Mutating a minibinder against Haloferula adenylate kinase

The target was adenylate kinase from Haloferula, or possibly one domain of it.

Target sequence: MPLRLILLGPPASGKGTQGRRIAEREGLAYLSTGALLREALEQGGTLSEEIRPILARGGYIADGTMCQILEPWLQTHHATGWVLDGFPRTLVQDNFLRDWLAKVDCEVDAAVALDVPKEDLIARIHDRVECPDCRWSGRRCDSVAGRCPKCGGPAGPRADDDLDNFLHRFDEFVLHAVPVIERYAGLDRLIRAEATGGIEVVADGIREQIQRFIQDGQEA

Starting binder sequence: MREASERALDRQMEAALARARETYGATEELERRIREVFERQLEIARKFPQRWRPDGSSPYDKRLFQ

Modelled complex:
């Protein structure tokens, strides 16, 4: 049976990177809400006109609108294996997803939640630099006098690594996404992944946990 | 089934509050808002008991989640 996962985690947790690796390693389609929103904007129409001003100001897309945007993808892909990144991120969105899938005899097999302490996330925001010229990224201590060690160009903070913006997004995660995480914990369908290590270490751990989850479900 | 779903929502709420406090250092204001998220779900579940699922979820209805 195809594996169907949702991915949850706080901002700066590496959720997108890990989601793509899960999809690659398990042979699953990967979908992010960012990709969905970009496609909706490109197609135009009433939905595009609704979401464009909200996205321009960094605002929150209402649950009903997000469900509308996801539904065509579900109509096409519900029977395949997949990883959803960024949806559901509220109980309302999860209600929609589970209700929709149930009508076609499908279900979410598990949620994968990346677990990173808040202070570690803040440290990541403060420590990250990037070079826009050659796309090098790393820690501040890896730059040379504020310059990229690879090409000598400017190395500075990422444009979206503002602490106030992070704290707001973090509170939204705790308020809306943590309830979804705990719903899946109560269903015995939650995979908690400690995501404090390097990218490959975290990815290996997630793969191992997914394999154990599949093995346990087959024994039932 | 209605009682099972309400118990599921209550357990999920307490778990979410515990994680918010212990893992994420949530303020009292954030905890109050988390309770409001679950209270809204409970209110909807009570208004439409025939639509309940044992896991505490209900069928999606755009009018209920505006």
């Amino acid at each position: 049976m195809p594996l169907r996962l949702i991915l949850l985690g706080p901002p700066a947790s590496g959720k997108g990177t890990q989601g793509r690796r899960i999809a690659e390693r398990e042979g699953l389609a990967y979908l992010s809400t960012g990709a969905l929103l970009r496609e909706a904007l490109e197609q135009g129409g009433t939905l595009s006109e609704e979401i464009r001003p909200i996205l321009a100001r960094g605002g929150y897309i209402a649950d009903g609108t997000m469900c509308q945007i996801l539904e065509p993808w579900l109509q096409t892909h519900h029977a395949t294996g997949w990883v959803l990144d960024g949806f559901p991120r509220t109980l309302v969105q999860d209600n929609f997803l589970r209700d929709w899938l149930a009508k076609v005899d499908c279900e979410v097999d598990a949620a994968v939640a990346l677990d990173v302490p808040k202070e570690d996330l803040i440290a990541r925001i403060h420590d990250r630099v990037e070079c826009p010229d050659c796309r090098w990224s790393g820690r501040r201590c890896d730059s040379v006098a504020g310059r990229c060690p690879k090409c000598g160009g400017p190395a500075g903070p990422r444009a979206d690594d503002d602490l106030d913006n992070f704290l707001h997004r973090f509170d939204e995660f705790v308020l809306h996404a943590v309830p979804v995480i705990e719903r899946y914990a109560g269903l015995d369908r939650l995979i908690r992944a400690e995501a404090t290590g390097g990218i490959e270490v975290v990815a290996d751990g997630i793969r191992e946990q997914i394999q154990r989850f599949i093995q346990d479900g087959q024994e039932a | 089934m209605r009682e099972a779903s309400e118990r599921a929502l209550d357990r999920q709420m307490e778990a979410a509050l515990a994680r918010a406090r212990e893992t994420y250092g949530a303020t009292e204001e954030l905890e109050r808002r988390i309770r409001e998220v679950f209270e809204r779900q409970l209110e909807i579940a009570r208004k439409f008991p025939q639509r309940w699922r044992p896991d505490g979820s209900s069928p999606y209805d755009k009018r209920l989640f505006q």

All structures and binding effects described here are model predictions, and experiments might show something different.

The first variant combined A16->V in the binder's first helix with Q41->A in its second, and the modelled interface deteriorated sharply. Alanine 16 had rested on the target's P179, and valine also reached V178 and E182. Meanwhile, shortening Q41 removed its packing on target L91 and its hydrogen bond to N95. Binder Y60 gained a backbone hydrogen bond to target D99, but binder Q12 left target R183. Either mutation could have driven the decline.

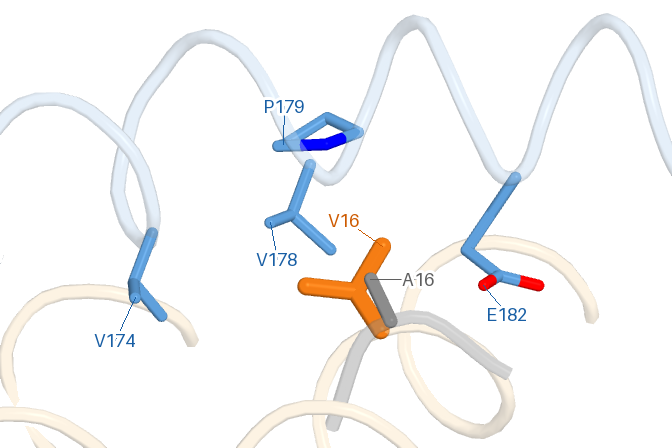
A16->V beside target V174, V178, P179 and E182, with the old side chain gray, the new one orange and target residues blue. Each close-up shows one of several predicted models, with close polar atoms joined by dashes; the description keeps to bonds found in a majority of the models.

P59->T, in the binder's loop, was computed to be favorable. Proline had only grazed the target's D99, whereas threonine packed against it. New hydrogen bonds joined the binder's Y60 backbone to D99, and its Q12 side chain and G56 backbone to target R183. Releasing the proline ring's constraint may have let the loop settle against the target. This variant became the parent.

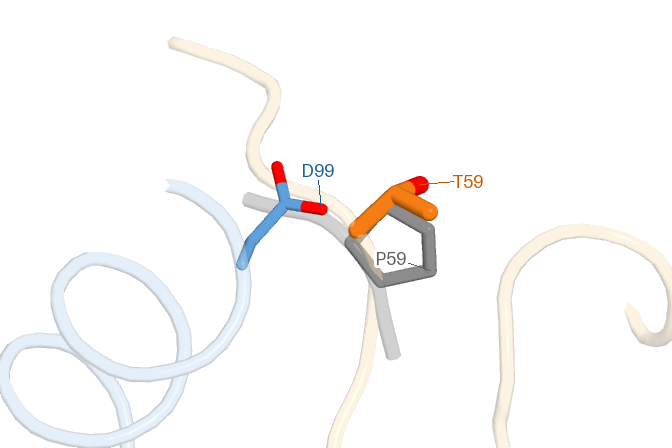
P59->T beside target D99.

A16->S was neutral in silico, and the parent was retained. Serine lay against the target's P179 just as alanine had, suggesting that the site tolerated a hydroxyl on a side chain that stayed small.

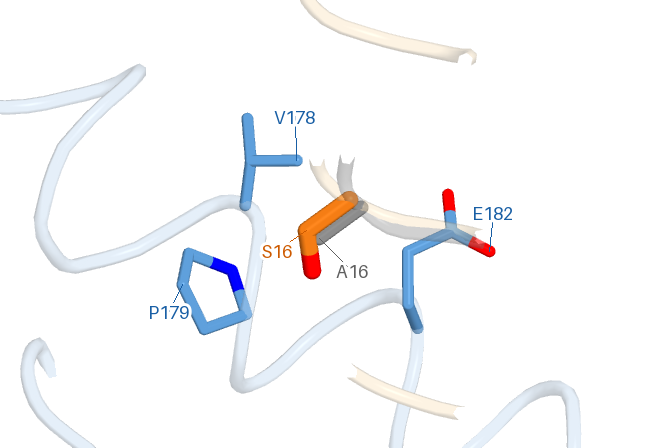
A16->S with target V178, P179 and E182.

For A16->H, the predicted effect was negative. Histidine reached beyond the target's P179 to L175 and V178 and hydrogen-bonded to the V174 backbone. However, binder Q12 lost its hold on target R183, and binder A15 came away from target E182. The ring probably made its own contacts at the cost of displacing the first helix, and it was not kept.

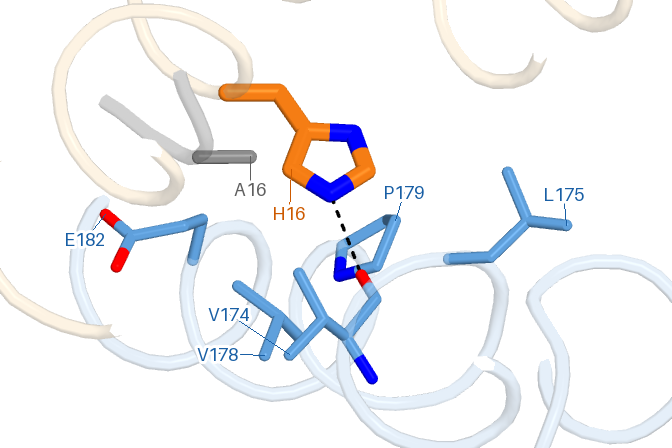
A16->H with target V174, L175, V178, P179 and E182.

F48->Y, in the binder's loop, left the modelled interface about as good as the parent's and was not adopted. Neither ring made lasting contact with the target, so the added hydroxyl apparently had no partner there.

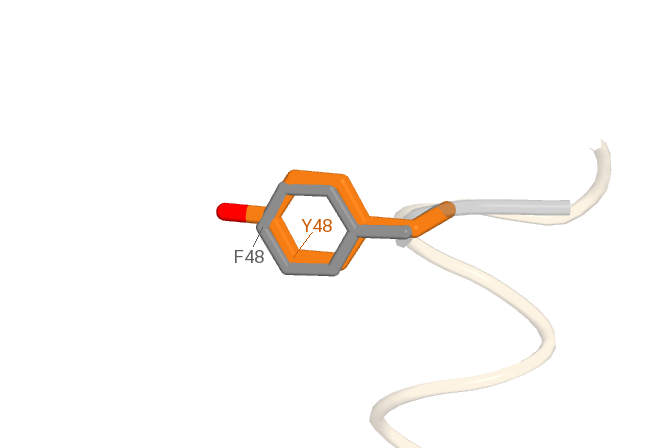
F48->Y, with no target residue near enough to show.

L64->T, near the binder's C-terminus, was also computed to be neutral. Neither leucine nor threonine engaged the target steadily. A salt bridge appeared between binder K62 and target E71, but it brought no overall predicted gain, and the parent stayed the same.

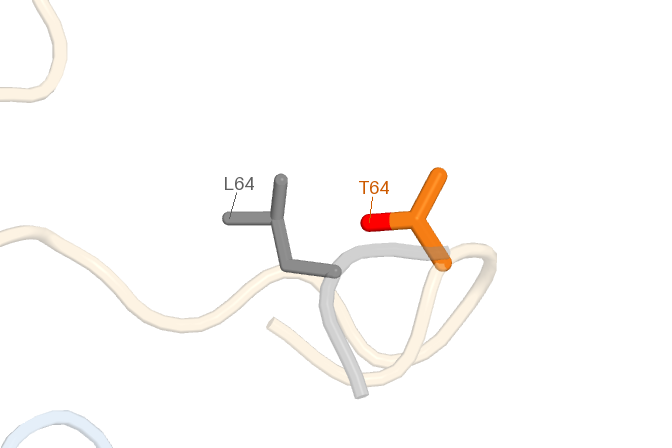
L64->T, with no target residue close enough to draw.

The variant with L30->Q and Q41->D, both in the second helix, underperformed in silico. Glutamine 30 traded leucine's packing on the target's D171 and V174 for a hydrogen bond to D171. Aspartate 41, shorter than glutamine and charged, lost the bond to target N95 and scarcely reached L91. Binder V37 also left target L175, and the hydrogen bonds from binder Q12 and Y60 disappeared. Reduced hydrophobic packing was a plausible cause, though the two mutations could not be separated. Both were dropped.

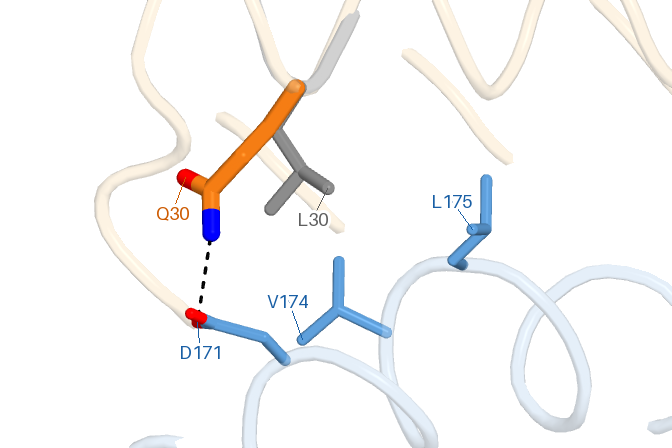
L30->Q with target D171, V174 and L175.

Pairing A20->I in the first helix with Y60->L in the loop was computed to be strongly unfavorable. Isoleucine packed on the target's V174, which alanine had only brushed. Leucine, however, kept none of tyrosine's packing on target C67, F96 and D99, nor the backbone hydrogen bond to D99. Binder A16 also lost target P179, and binder S58 lost target N95. Removing the broad aromatic ring seemed the likelier cause, but neither mutation was tested alone or kept.

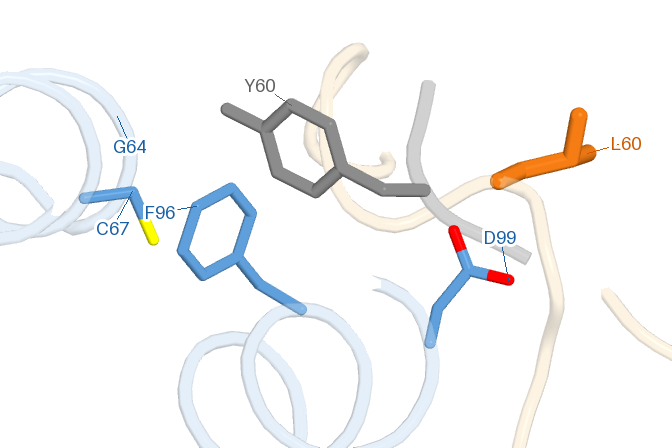
Y60->L with target G64, C67, F96 and D99.

R33->V in the second helix, together with S58->Q in the loop, had a large negative predicted effect. In the parent, R33 had packed on the target's L175, presumably through its long aliphatic stem, and S58 had hydrogen-bonded to target N95. The variant could not be placed on the target with confidence, so there were no reliable new contacts to explain the result. It was discarded.

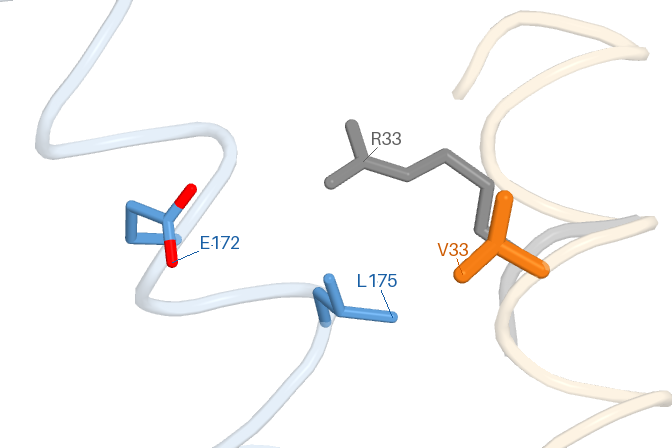
R33->V with target E172 and L175.

With S58->R alone, the modelled interface deteriorated. Arginine gave up serine's hydrogen bond to the target's N95 and made only glancing contact with it. The bonds from binder Q12 to target R183 and from the binder's Y60 backbone to target D99 also went. A short polar side chain may be needed to hold this loop close, and serine stayed.

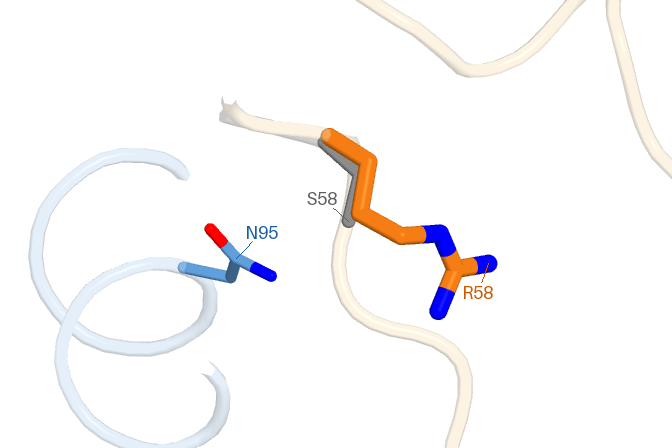
S58->R beside target N95.

A16->V, now by itself on the parent carrying T59, underperformed in silico. Valine again added the target's V178 and E182 to alanine's contact with P179, but hydrogen bonds were lost from binder Q12 to target R183 and from binder Q41 to target N95. As with histidine, extra bulk appeared to disturb contacts elsewhere. Valine was thus unfavorable even without Q41->A, and alanine remained.

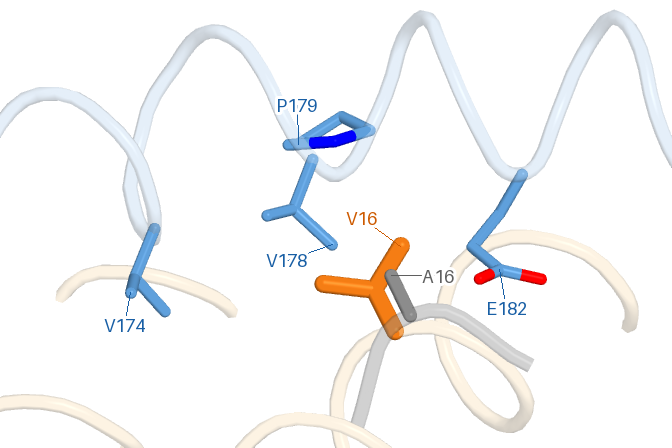
A16->V with target V174, V178, P179 and E182.

The variant with I44->L in the second helix and F65->Y near the C-terminus outperformed the parent in silico. Position 44 had no sustained target contact before or after. Tyrosine 65 preserved phenylalanine's packing on the target's V92 and added a hydrogen bond to N95, as suits a ring with a polar tip where nonpolar and polar residues meet. That bond was a plausible explanation, although L44 might have contributed through the binder's own fold. Both mutations were carried into the new parent.

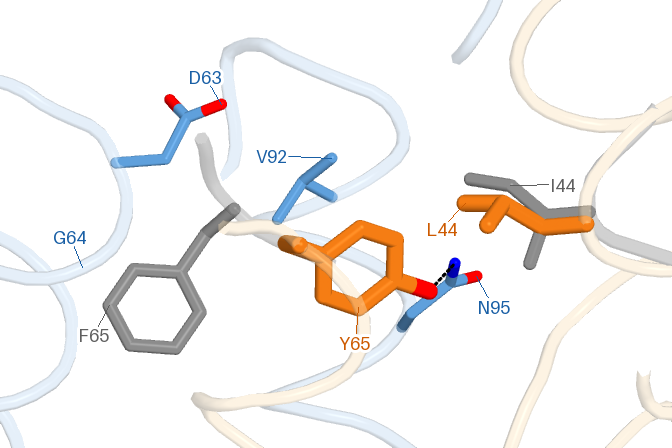
F65->Y and I44->L, with target D63, G64, V92 and N95.

The predicted effect of R53->L, in the loop, was negligible. Arginine had packed on the target's D99 and formed a salt bridge with it, while leucine made no steady contact, and binder L30 also slipped off target L175. The contacts did not explain why these losses cost so little, though exposed salt bridges often contribute only modestly. The parent kept R53.

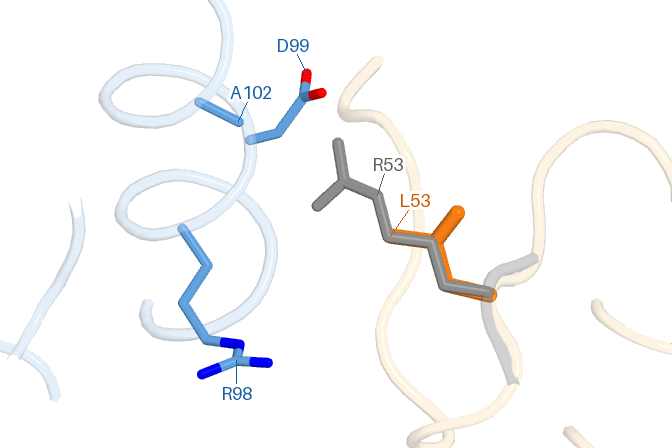
R53->L with target R98, D99 and A102.

When F38->I in the second helix was combined with R53->Y, the modelled interface deteriorated severely. Isoleucine still touched the target's L91 and P179, as phenylalanine had, but tyrosine lost arginine's contact with D99. The binder shifted, bringing its R19 against target E182 while breaking the Q12 hydrogen bond to target R183, the L30 packing on target L175 and the D55 salt bridge to target R98. Since leucine had been tolerated at 53, suspicion fell on position 38, but a tyrosine-specific penalty remained possible. Neither mutation was kept.

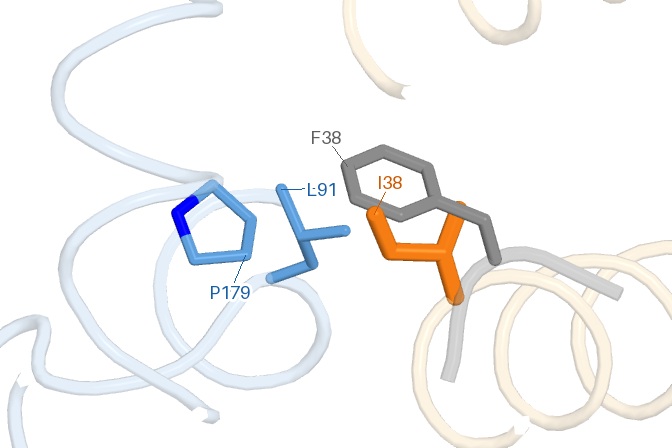
F38->I with target L91 and P179.

F38->L alone was computed to be unfavorable, and phenylalanine was retained. Leucine packed on the same target residues, L91 and P179, so the contacts offered no direct explanation. The larger, flat ring may simply have filled the space between them better than an aliphatic side chain.

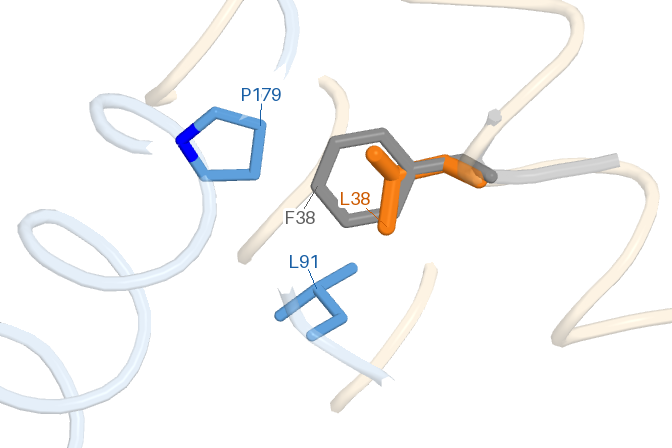
F38->L with target L91 and P179.

A15->Y with A16->N, adjacent in the first helix, underperformed by a wide margin in silico. Tyrosine lost alanine's packing on the target's E182, while asparagine stayed on P179. Binder Q12 separated from target R183 and binder R19 from target V178, although binder Y60 gained contact with target V92. Crowding of this close-fitting helix face was a reasonable inference, but it could not be assigned to either mutation. Both were dropped.

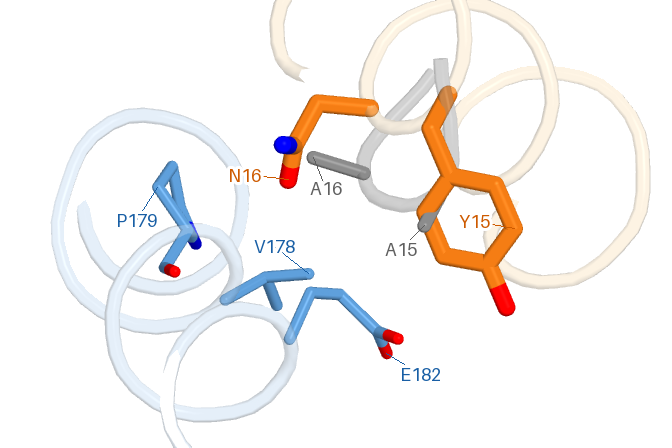
A16->N and A15->Y with target V178, P179 and E182.

The best design therefore carried I44->L, P59->T and F65->Y. It far outperformed the starting binder in silico, and its interface was predicted with confidence.

Final binder sequence: MREASERALDRQMEAALARARETYGATEELERRIREVFERQLELARKFPQRWRPDGSSTYDKRLYQ

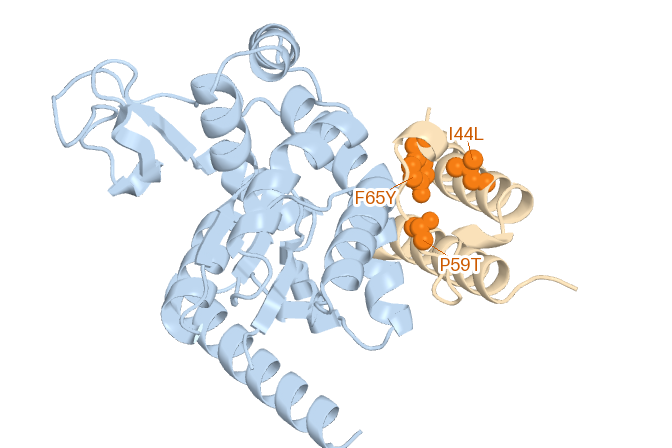
The whole final complex, with the target pale blue, the binder pale orange and side chains that differ from the start as orange spheres.

Overall, the predictions favored hydrophobic coverage of the target's helical surface from F170 to P179. Binder Y24 covered F170, F173, V174 and V178, while binder L30, R33, I34 and V37 gathered around L175. Phenylalanine was preferred at binder position 38, against target L91 and P179. The first helix fared best with alanine at 15 and alanine or serine at 16, alongside binder Q12 bonded to target R183 and binder R19 paired with target E182. Of these, Q12, R19, Y24, I34 and V37 were never mutated, so their roles rested on modelled contacts alone.

Around the target's N95 and D99, the predictions favored well-placed polar groups backed by aromatic packing. Binder Q41, S58 and Y65 hydrogen-bonded to N95, T59 packed on D99, and Y60 lay across target C67, F96 and D99, with binder D55 paired to target R98 nearby. The binder's R53 salt bridge appeared dispensable, and the substitutions at 48 and 64 made little difference. The predictions argued against bulk at 16, leucine at 38 and arginine at 58 and, less directly because the evidence came from paired mutations, against enlarging A15, making L30 polar, shortening R33 or Q41, or removing the Y60 ring.